Designing a minibinder for a DUF2849 domain protein

A binder for the DUF2849 domain-containing protein from Hyphomicrobiales faces a site of mixed chemistry. Leucines, valines and alanines from a helix and neighbouring strands and loops sit among acidic side chains and a histidine. The problem is to cover the nonpolar surface without leaving charged groups stripped of water and unpaired.

The target sequence is MVVKVLTANRLIDGQAVWLGADGSWQETIDGALVARHVEAVEALEDAGKVAAKANLVVDVNVIDVEEREEGLYPIRLRERIRLSGPTIVTFGDLPLEKPELKRAS

The starting binder, 68 residues long, is SMRMAAFRRFAREMYRRMLRDLERGSEGARDAIKEKYRRMLNEQIRRLGLSESELEQARQVRKLILAQ

Structure prediction before any mutation:
């Protein structure tokens, strides 16, 4: 089943974050608040607007995820890439074109 | 702050309990279950003596939880 979570990038360092049930922005998707119906999605959207107006986050998005045994699985590839740790200050092109891990040594 | 961190821990616990009660309850009990947790969240907000900015954050958390 596809459900929704709220994601953004933290303004101060660009870190990908997900909104938790306790209202905190978390660096993993595992504790993200899952919205299953319209009223719940509207509450996520409102929380995102508040946080963006307070300059806590940028690029706020409600995204589609699948509930799996190992955890939440974003449907879009771009969102799955964001799960894999530190972003280089919102470098949007790095993981999408050729996610080839060239050795730097 | 310590008080807001205590509220967030409390809110996470109330959320888990509310979801469990909703899963076990009949469809007709939904409003009563949510009112129970609204009262518990309101009481904790009152007890912690939160600052005005913390109150705004706590009300947002309450809204998120009760919208579920």
């Amino acid at each position: 089943m596809v459900v929704k979570v709220l994601t953004a990038n933290r303004l101060i360092d660009g870190q990908a974050v997900w909104l938790g049930a306790d209202g905190s922005w978390q660096e993993t998707i595992d504790g993200a608040l899952v919205a299953r119906h319209v009223e719940a999605v509207e509450a996520l959207e409102d929380a995102g607007k508040v946080a963006a107006k307070a300059n806590l986050v940028v690029d706020v998005n409600v995204i589609d995820v699948e509930e799996r045994e190992e955890g939440l699985y974003p449907i879009r590839l771009r969102e799955r890439i964001r799960l894999s740790g530190p972003t280089i200050v919102t470098f949007g092109d790095l993981p999408l074109e050729k996610p080839e891990l060239k050795r730097a040594s | 702050s310590m008080r807001m961190a205590a509220f967030r821990r409390f809110a996470r616990e109330m959320y888990r309990r509310m979801l469990r009660d909703l899963e076990r309850g009949s469809e007709g009990a939904r409003d009563a279950i949510k009112e129970k947790y609204r009262r518990m969240l309101n009481e904790q907000i009152r007890r912690l003596g939160l600052s005005e900015s913390e109150l705004e954050q706590a009300r947002q958390v309450r809204k998120l939880i009760l919208a579920q």

All structures and outcomes here come from computation, and none has been measured. Each round mutates the parent sequence, meaning the best design so far.

Round 1 makes I65→Y and A67→M in binder helix 3. I65 only grazes target A21, and A67 lightly touches target H37, E39, A40 and A43. The variant is predicted to bind far less strongly, so the parent stays. No reliable bound arrangement emerges. The larger side chains may crowd the edge of the interface, though neither can be blamed alone.

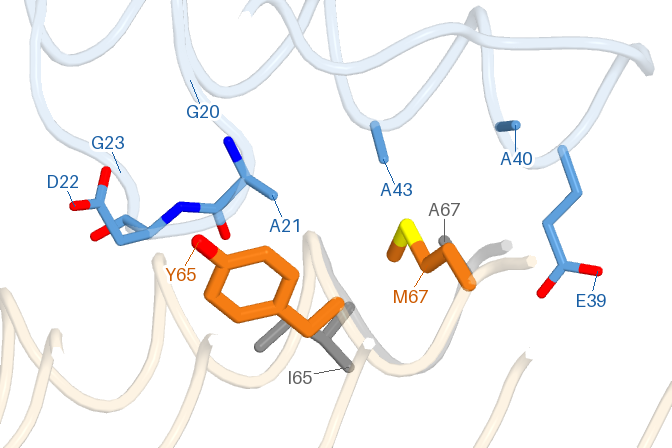
A67→M and I65→Y are laid onto the parent's pose near target A21, D22, E39, A40 and A43, with old side chains gray, new ones orange and target residues blue. Here and below, any dashes link polar atoms that lie close in one sampled model; the text follows the consensus of the predictions, so the two can differ.

Round 2 makes R12→Q in binder helix 1, where the arginine lies against target D22 and forms a salt bridge with it. With this mutation, the complex is expected to be less stable, and R12 is retained. The glutamine merely brushes target D22 and Q26. A shorter, neutral side chain probably cannot replace the charge pairing.

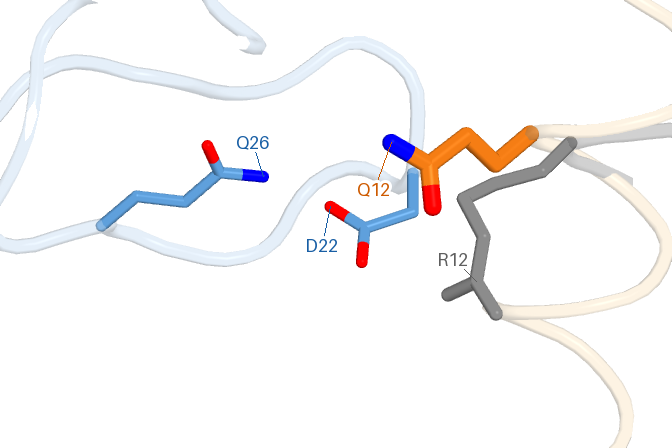
R12→Q is shown with target D22 and Q26.

Round 3 combines G25→S in a binder loop with E56→A in helix 3. Neither original residue has a lasting contact with the target. In the model, the variant engages the target more strongly than the parent does, and both mutations are carried forward. The new residues also stay clear of the target, but binder A67 now rests against target E39. Serine may restrain the loop and alanine may favor the helix, although their contributions cannot be separated.

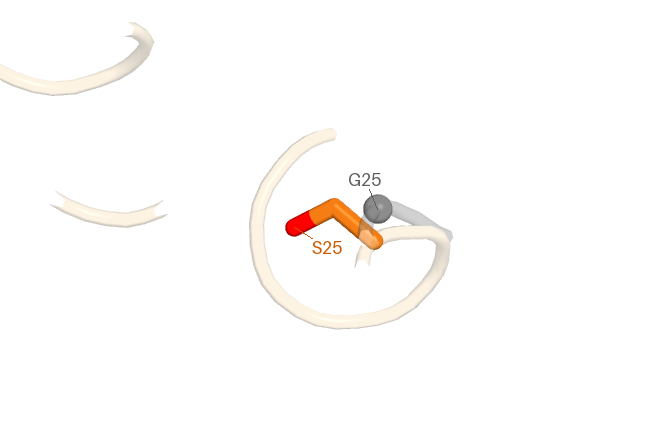
G25→S is shown, with no target residue close enough to draw.

Round 4 makes L64→W and A67→W. Binder L64 sits among target L19, L33, A43, L44 and A47, while A67 meets target E39. Against the parent, the prediction is far worse, and both mutations are dropped. The model cannot place this binder with confidence. Two bulky indole rings plausibly demand more room than this face of helix 3 has.

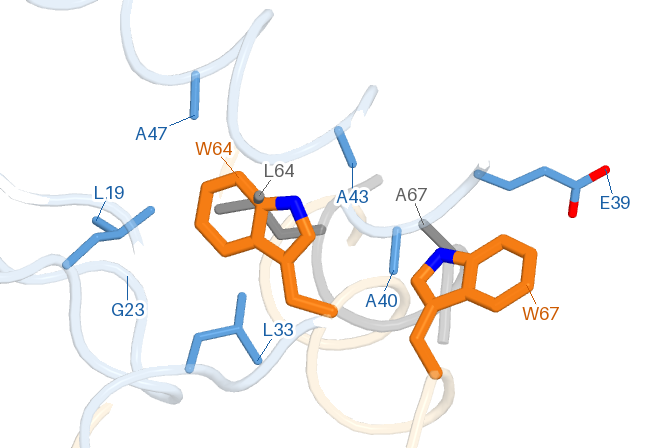
L64→W and A67→W are shown with target L19, L33, E39, A40, A43 and A47.

Round 5 makes K63→R and A67→I. Binder K63 forms a salt bridge with target D46, and A67 touches target E39. The variant is predicted to bind about as strongly, so the parent is unchanged. The arginine keeps the bridge and also leans on target A43. The isoleucine contacts target E39 and A40 and makes a backbone hydrogen bond to target H37. Keeping the positive charge probably preserves the role of position 63, but the added contacts bring no clear gain.

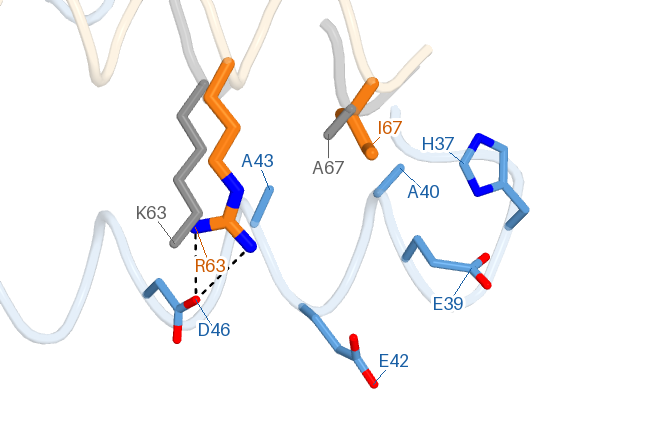
K63→R and A67→I are shown with target H37, E39, A40, A43 and D46.

Round 6 makes K63→G and Q68→L. Binder K63 pairs with target D46, while the terminal Q68 lies on target L33 and has a backbone hydrogen bond to target H37. If the binder takes both mutations, the modelled complex is far less stable, and the parent stands. No dependable pose is found. Glycine removes a charge and tends to loosen helices, while leucine replaces a polar amide, so either could contribute.

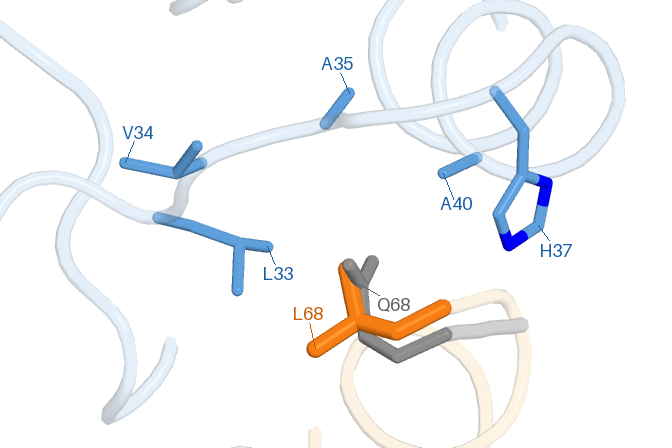
Q68→L is shown with target L33, V34, A35, H37 and A40.

Round 7 makes S53→R at a helix 3 position with no persistent target contact. The variant is computed to engage the target about as strongly as the parent, and it is not adopted. The arginine finds no steady partner, and binder A67 loses its packing against target E39. Extra positive charge seems to offer little when it is not paired with a target acid.

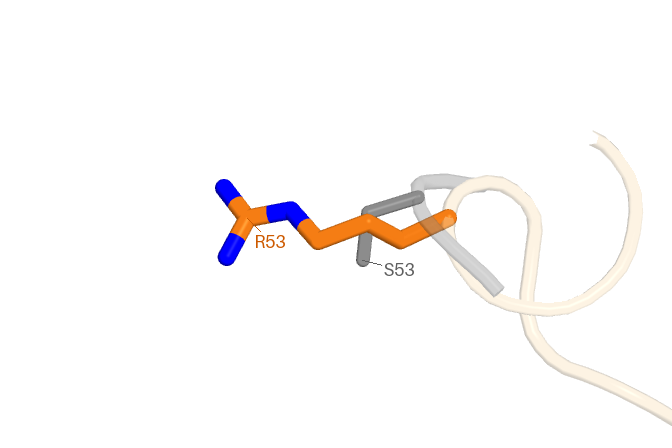
S53→R is shown, with no target residue within drawing range.

Round 8 makes N42→D in binder helix 2, where the asparagine has no regular contact with the target. The predicted result is about level with the parent, which stays. The aspartate is likewise unengaged, which probably explains why its charge is tolerated.

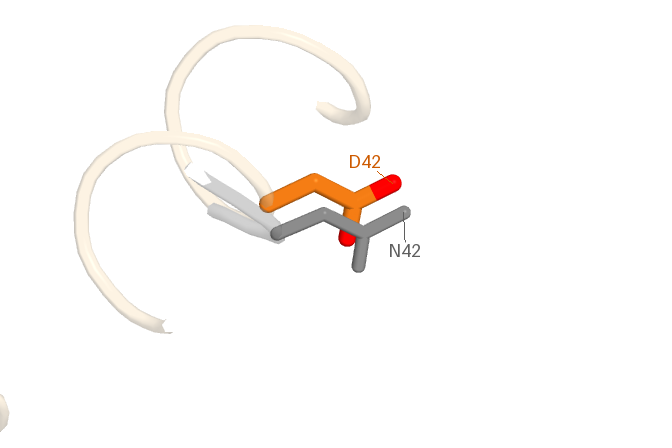
N42→D is shown, with no target residue near enough to include.

Round 9 makes R16→A in binder helix 1. This arginine holds no steady contact with the target. The variant is expected to bind about as strongly, and the parent is kept. The alanine gains no contact. Comparison with round 2 suggests that an arginine on this helix matters when it has a partner.

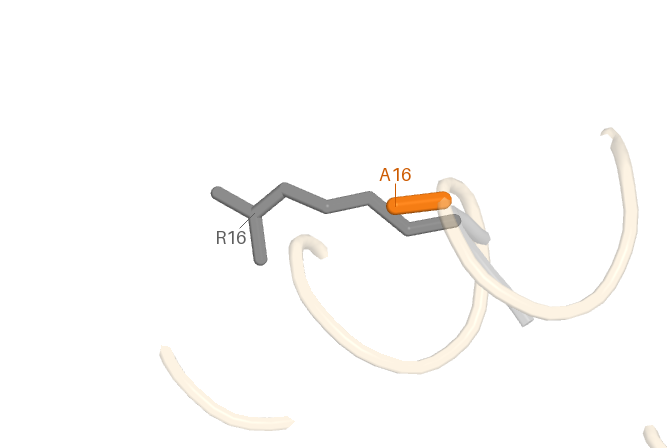
R16→A is shown, with the target too distant to draw.

Round 10 pairs L22→F in binder helix 1 with L55→A in helix 3. Neither leucine contacts the target consistently. The modelled variant engages the target more strongly and becomes the parent sequence. The replacements also lie outside the interface, so direct contacts do not explain the gain. One or both may adjust how the binder's helices fit together.

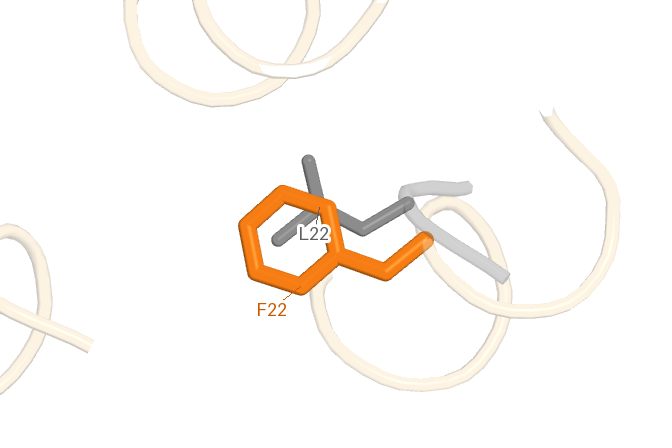
L22→F is shown, with no target residue close enough to appear.

Round 11 makes R12→K and A67→F. Binder R12 bridges to target D22, and in this parent A67 only skims target H37, E39, A40 and A43. The prediction falls far below the parent, so neither mutation is kept. The binder has no trustworthy placement. Lysine retains the charge but changes its reach and geometry, and phenylalanine may crowd the target helix. Crowding would fit rounds 1 and 4, with the more compact isoleucine tolerated in round 5, but none of these isolates position 67.

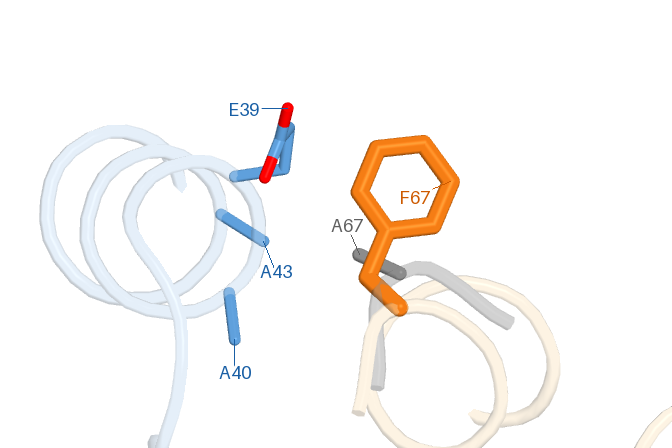
A67→F is shown with target E39, A40 and A43.

Round 12 makes L64→M and I65→A. Binder L64 now nestles against target L19, L33, A43 and L44, and I65 grazes target A21. The variant is predicted to bind far less strongly and is discarded. The methionine keeps target L19 and L33 but loses A43 and L44, and the alanine has no lasting contact. Binder R12 also stops packing against target D22. Branched leucine probably fills this patch better than flexible methionine, though shrinking I65 may also remove support.

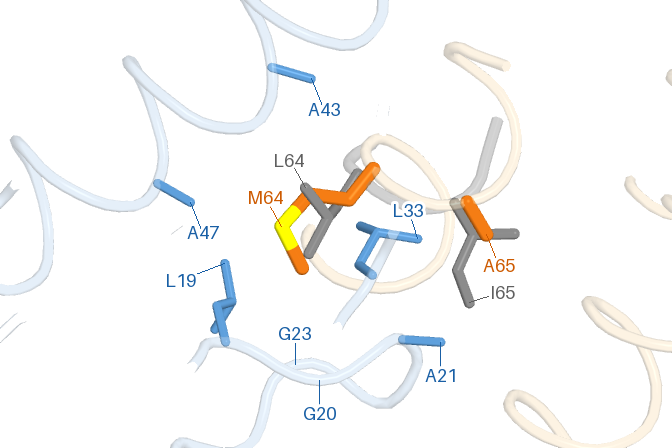
L64→M and I65→A are shown with target L19, A21, L33, A43 and A47.

Round 13 makes R8→S and Y15→L in binder helix 1. R8 lies against target D22 and hydrogen bonds to its backbone, while Y15 covers target A21 and L33. With these mutations, the complex is expected to be far less stable, and the parent remains. The model settles on no convincing pose. Shortening both side chains probably weakens the hold of helix 1 on polar and nonpolar surface together.

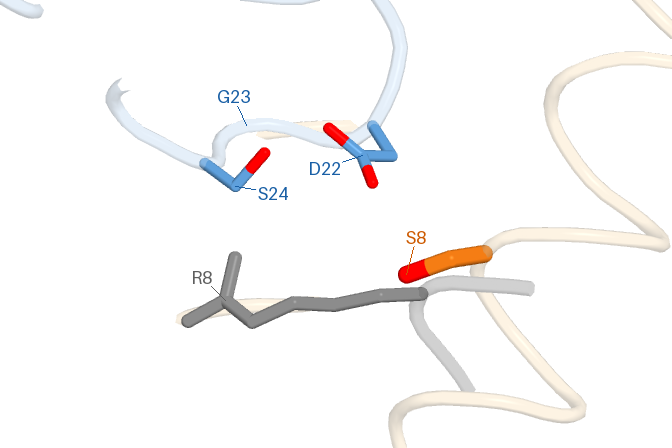
R8→S is shown with target D22, G23 and S24.

Round 14 makes L19→M in binder helix 1. This leucine, distinct from the target's own L19, makes no sustained contact across the interface. The variant is computed to engage the target more strongly and becomes the parent sequence. The methionine has no steady target contact either, leaving the gain unexplained by contacts. A change in the binder's internal packing is one possibility.

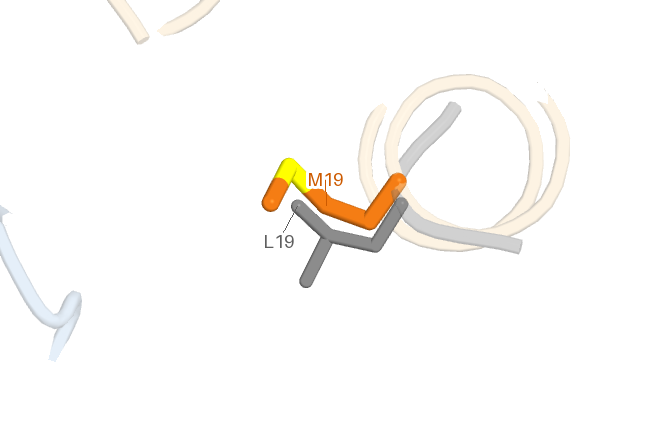
Binder L19→M is shown, with no target residue near enough to draw.

Round 15 makes R8→S and Q60→W. Binder R8 holds the backbone of target D22, and Q60 in helix 3 just reaches target V50. Relative to the parent, the predicted outcome is far worse, and the pair is dropped. The serine still touches target D22 but loses the hydrogen bond. The tryptophan lies on target G23 and A47, and binder Y15 gains a hydrogen bond to the backbone of target V34. However, binder K63 loses its bridge to target D46, and binder L64 loses target L19. The large ring may displace helix 3, although the loss of R8 could matter as much.

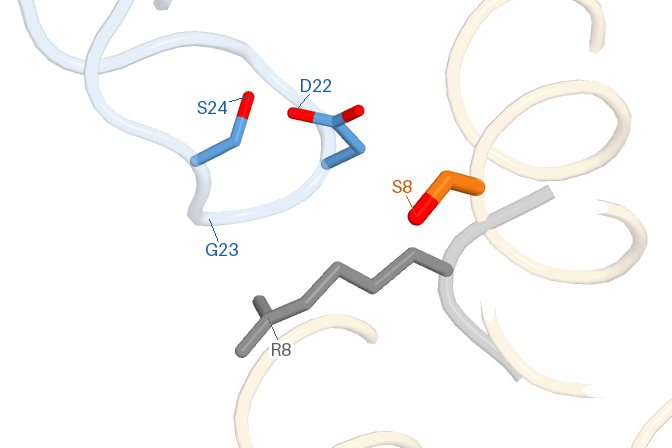
R8→S is shown beside target D22, G23 and S24.

Round 16 makes Y15→F, removing the hydroxyl from the binder ring that rests on target A21 and L33. The variant is predicted to bind less strongly, so tyrosine stays. Phenylalanine keeps the same contacts, which therefore do not explain the loss. The hydroxyl may offer a polar interaction near target V34, as in round 15, but that bond is not established in the parent.

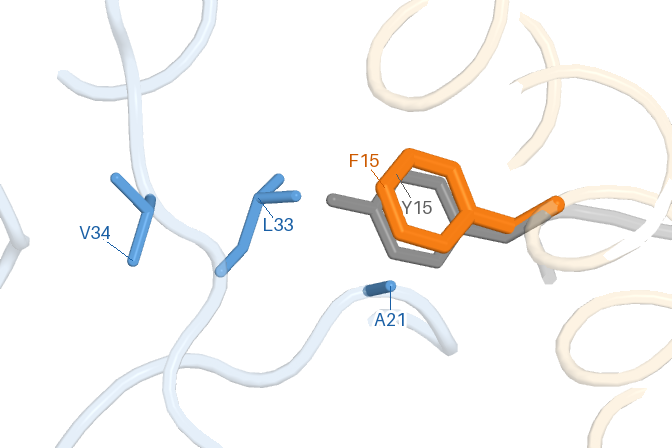
Y15→F is shown with target A21, L33 and V34.

The best design overall carries L19→M, L22→F, G25→S, L55→A and E56→A. It is predicted to be far better than the start, and its interface is modelled with confidence. Its sequence is SMRMAAFRRFAREMYRRMMRDFERSSEGARDAIKEKYRRMLNEQIRRLGLSESEAAQARQVRKLILAQ

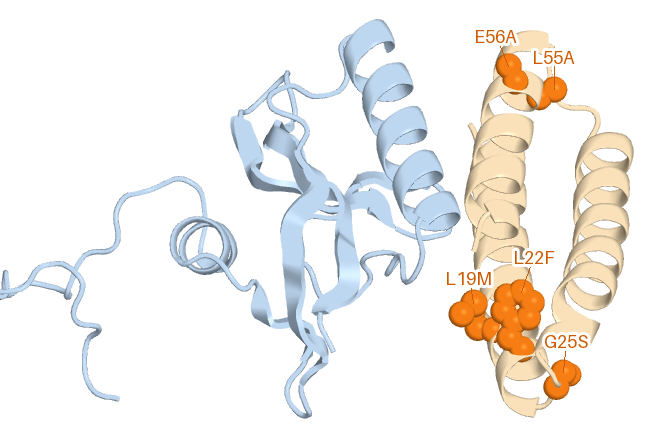
The whole final complex is shown with the target pale blue, the binder pale orange and the side chains that differ from the start as orange spheres.

The predictions favor a binder that surrounds a close nonpolar fit with well placed polar partners. On helix 1, they favor arginine at 8 for the backbone of target D22, arginine at 12 for its carboxylate, and tyrosine at 15 over target A21 and L33. On helix 3, they favor leucine at 64 against target L19, L33, A43 and L44, and lysine or arginine at 63 for target D46. Binder V61 against target D22 and binder Q68 by target L33 and H37 complete the interface. Among these positions, single mutations support only R12 and Y15, while V61 is untested and the rest are inferred from paired changes.

The predictions argue against shortening these contact residues, and against methionine or aromatic side chains at 64 and 67 or aromatic ones at 60 and 65, at least in the combinations tried. Every predicted gain comes from positions without steady target contact, so the favored approach is to preserve the binding face and refine the scaffold behind it.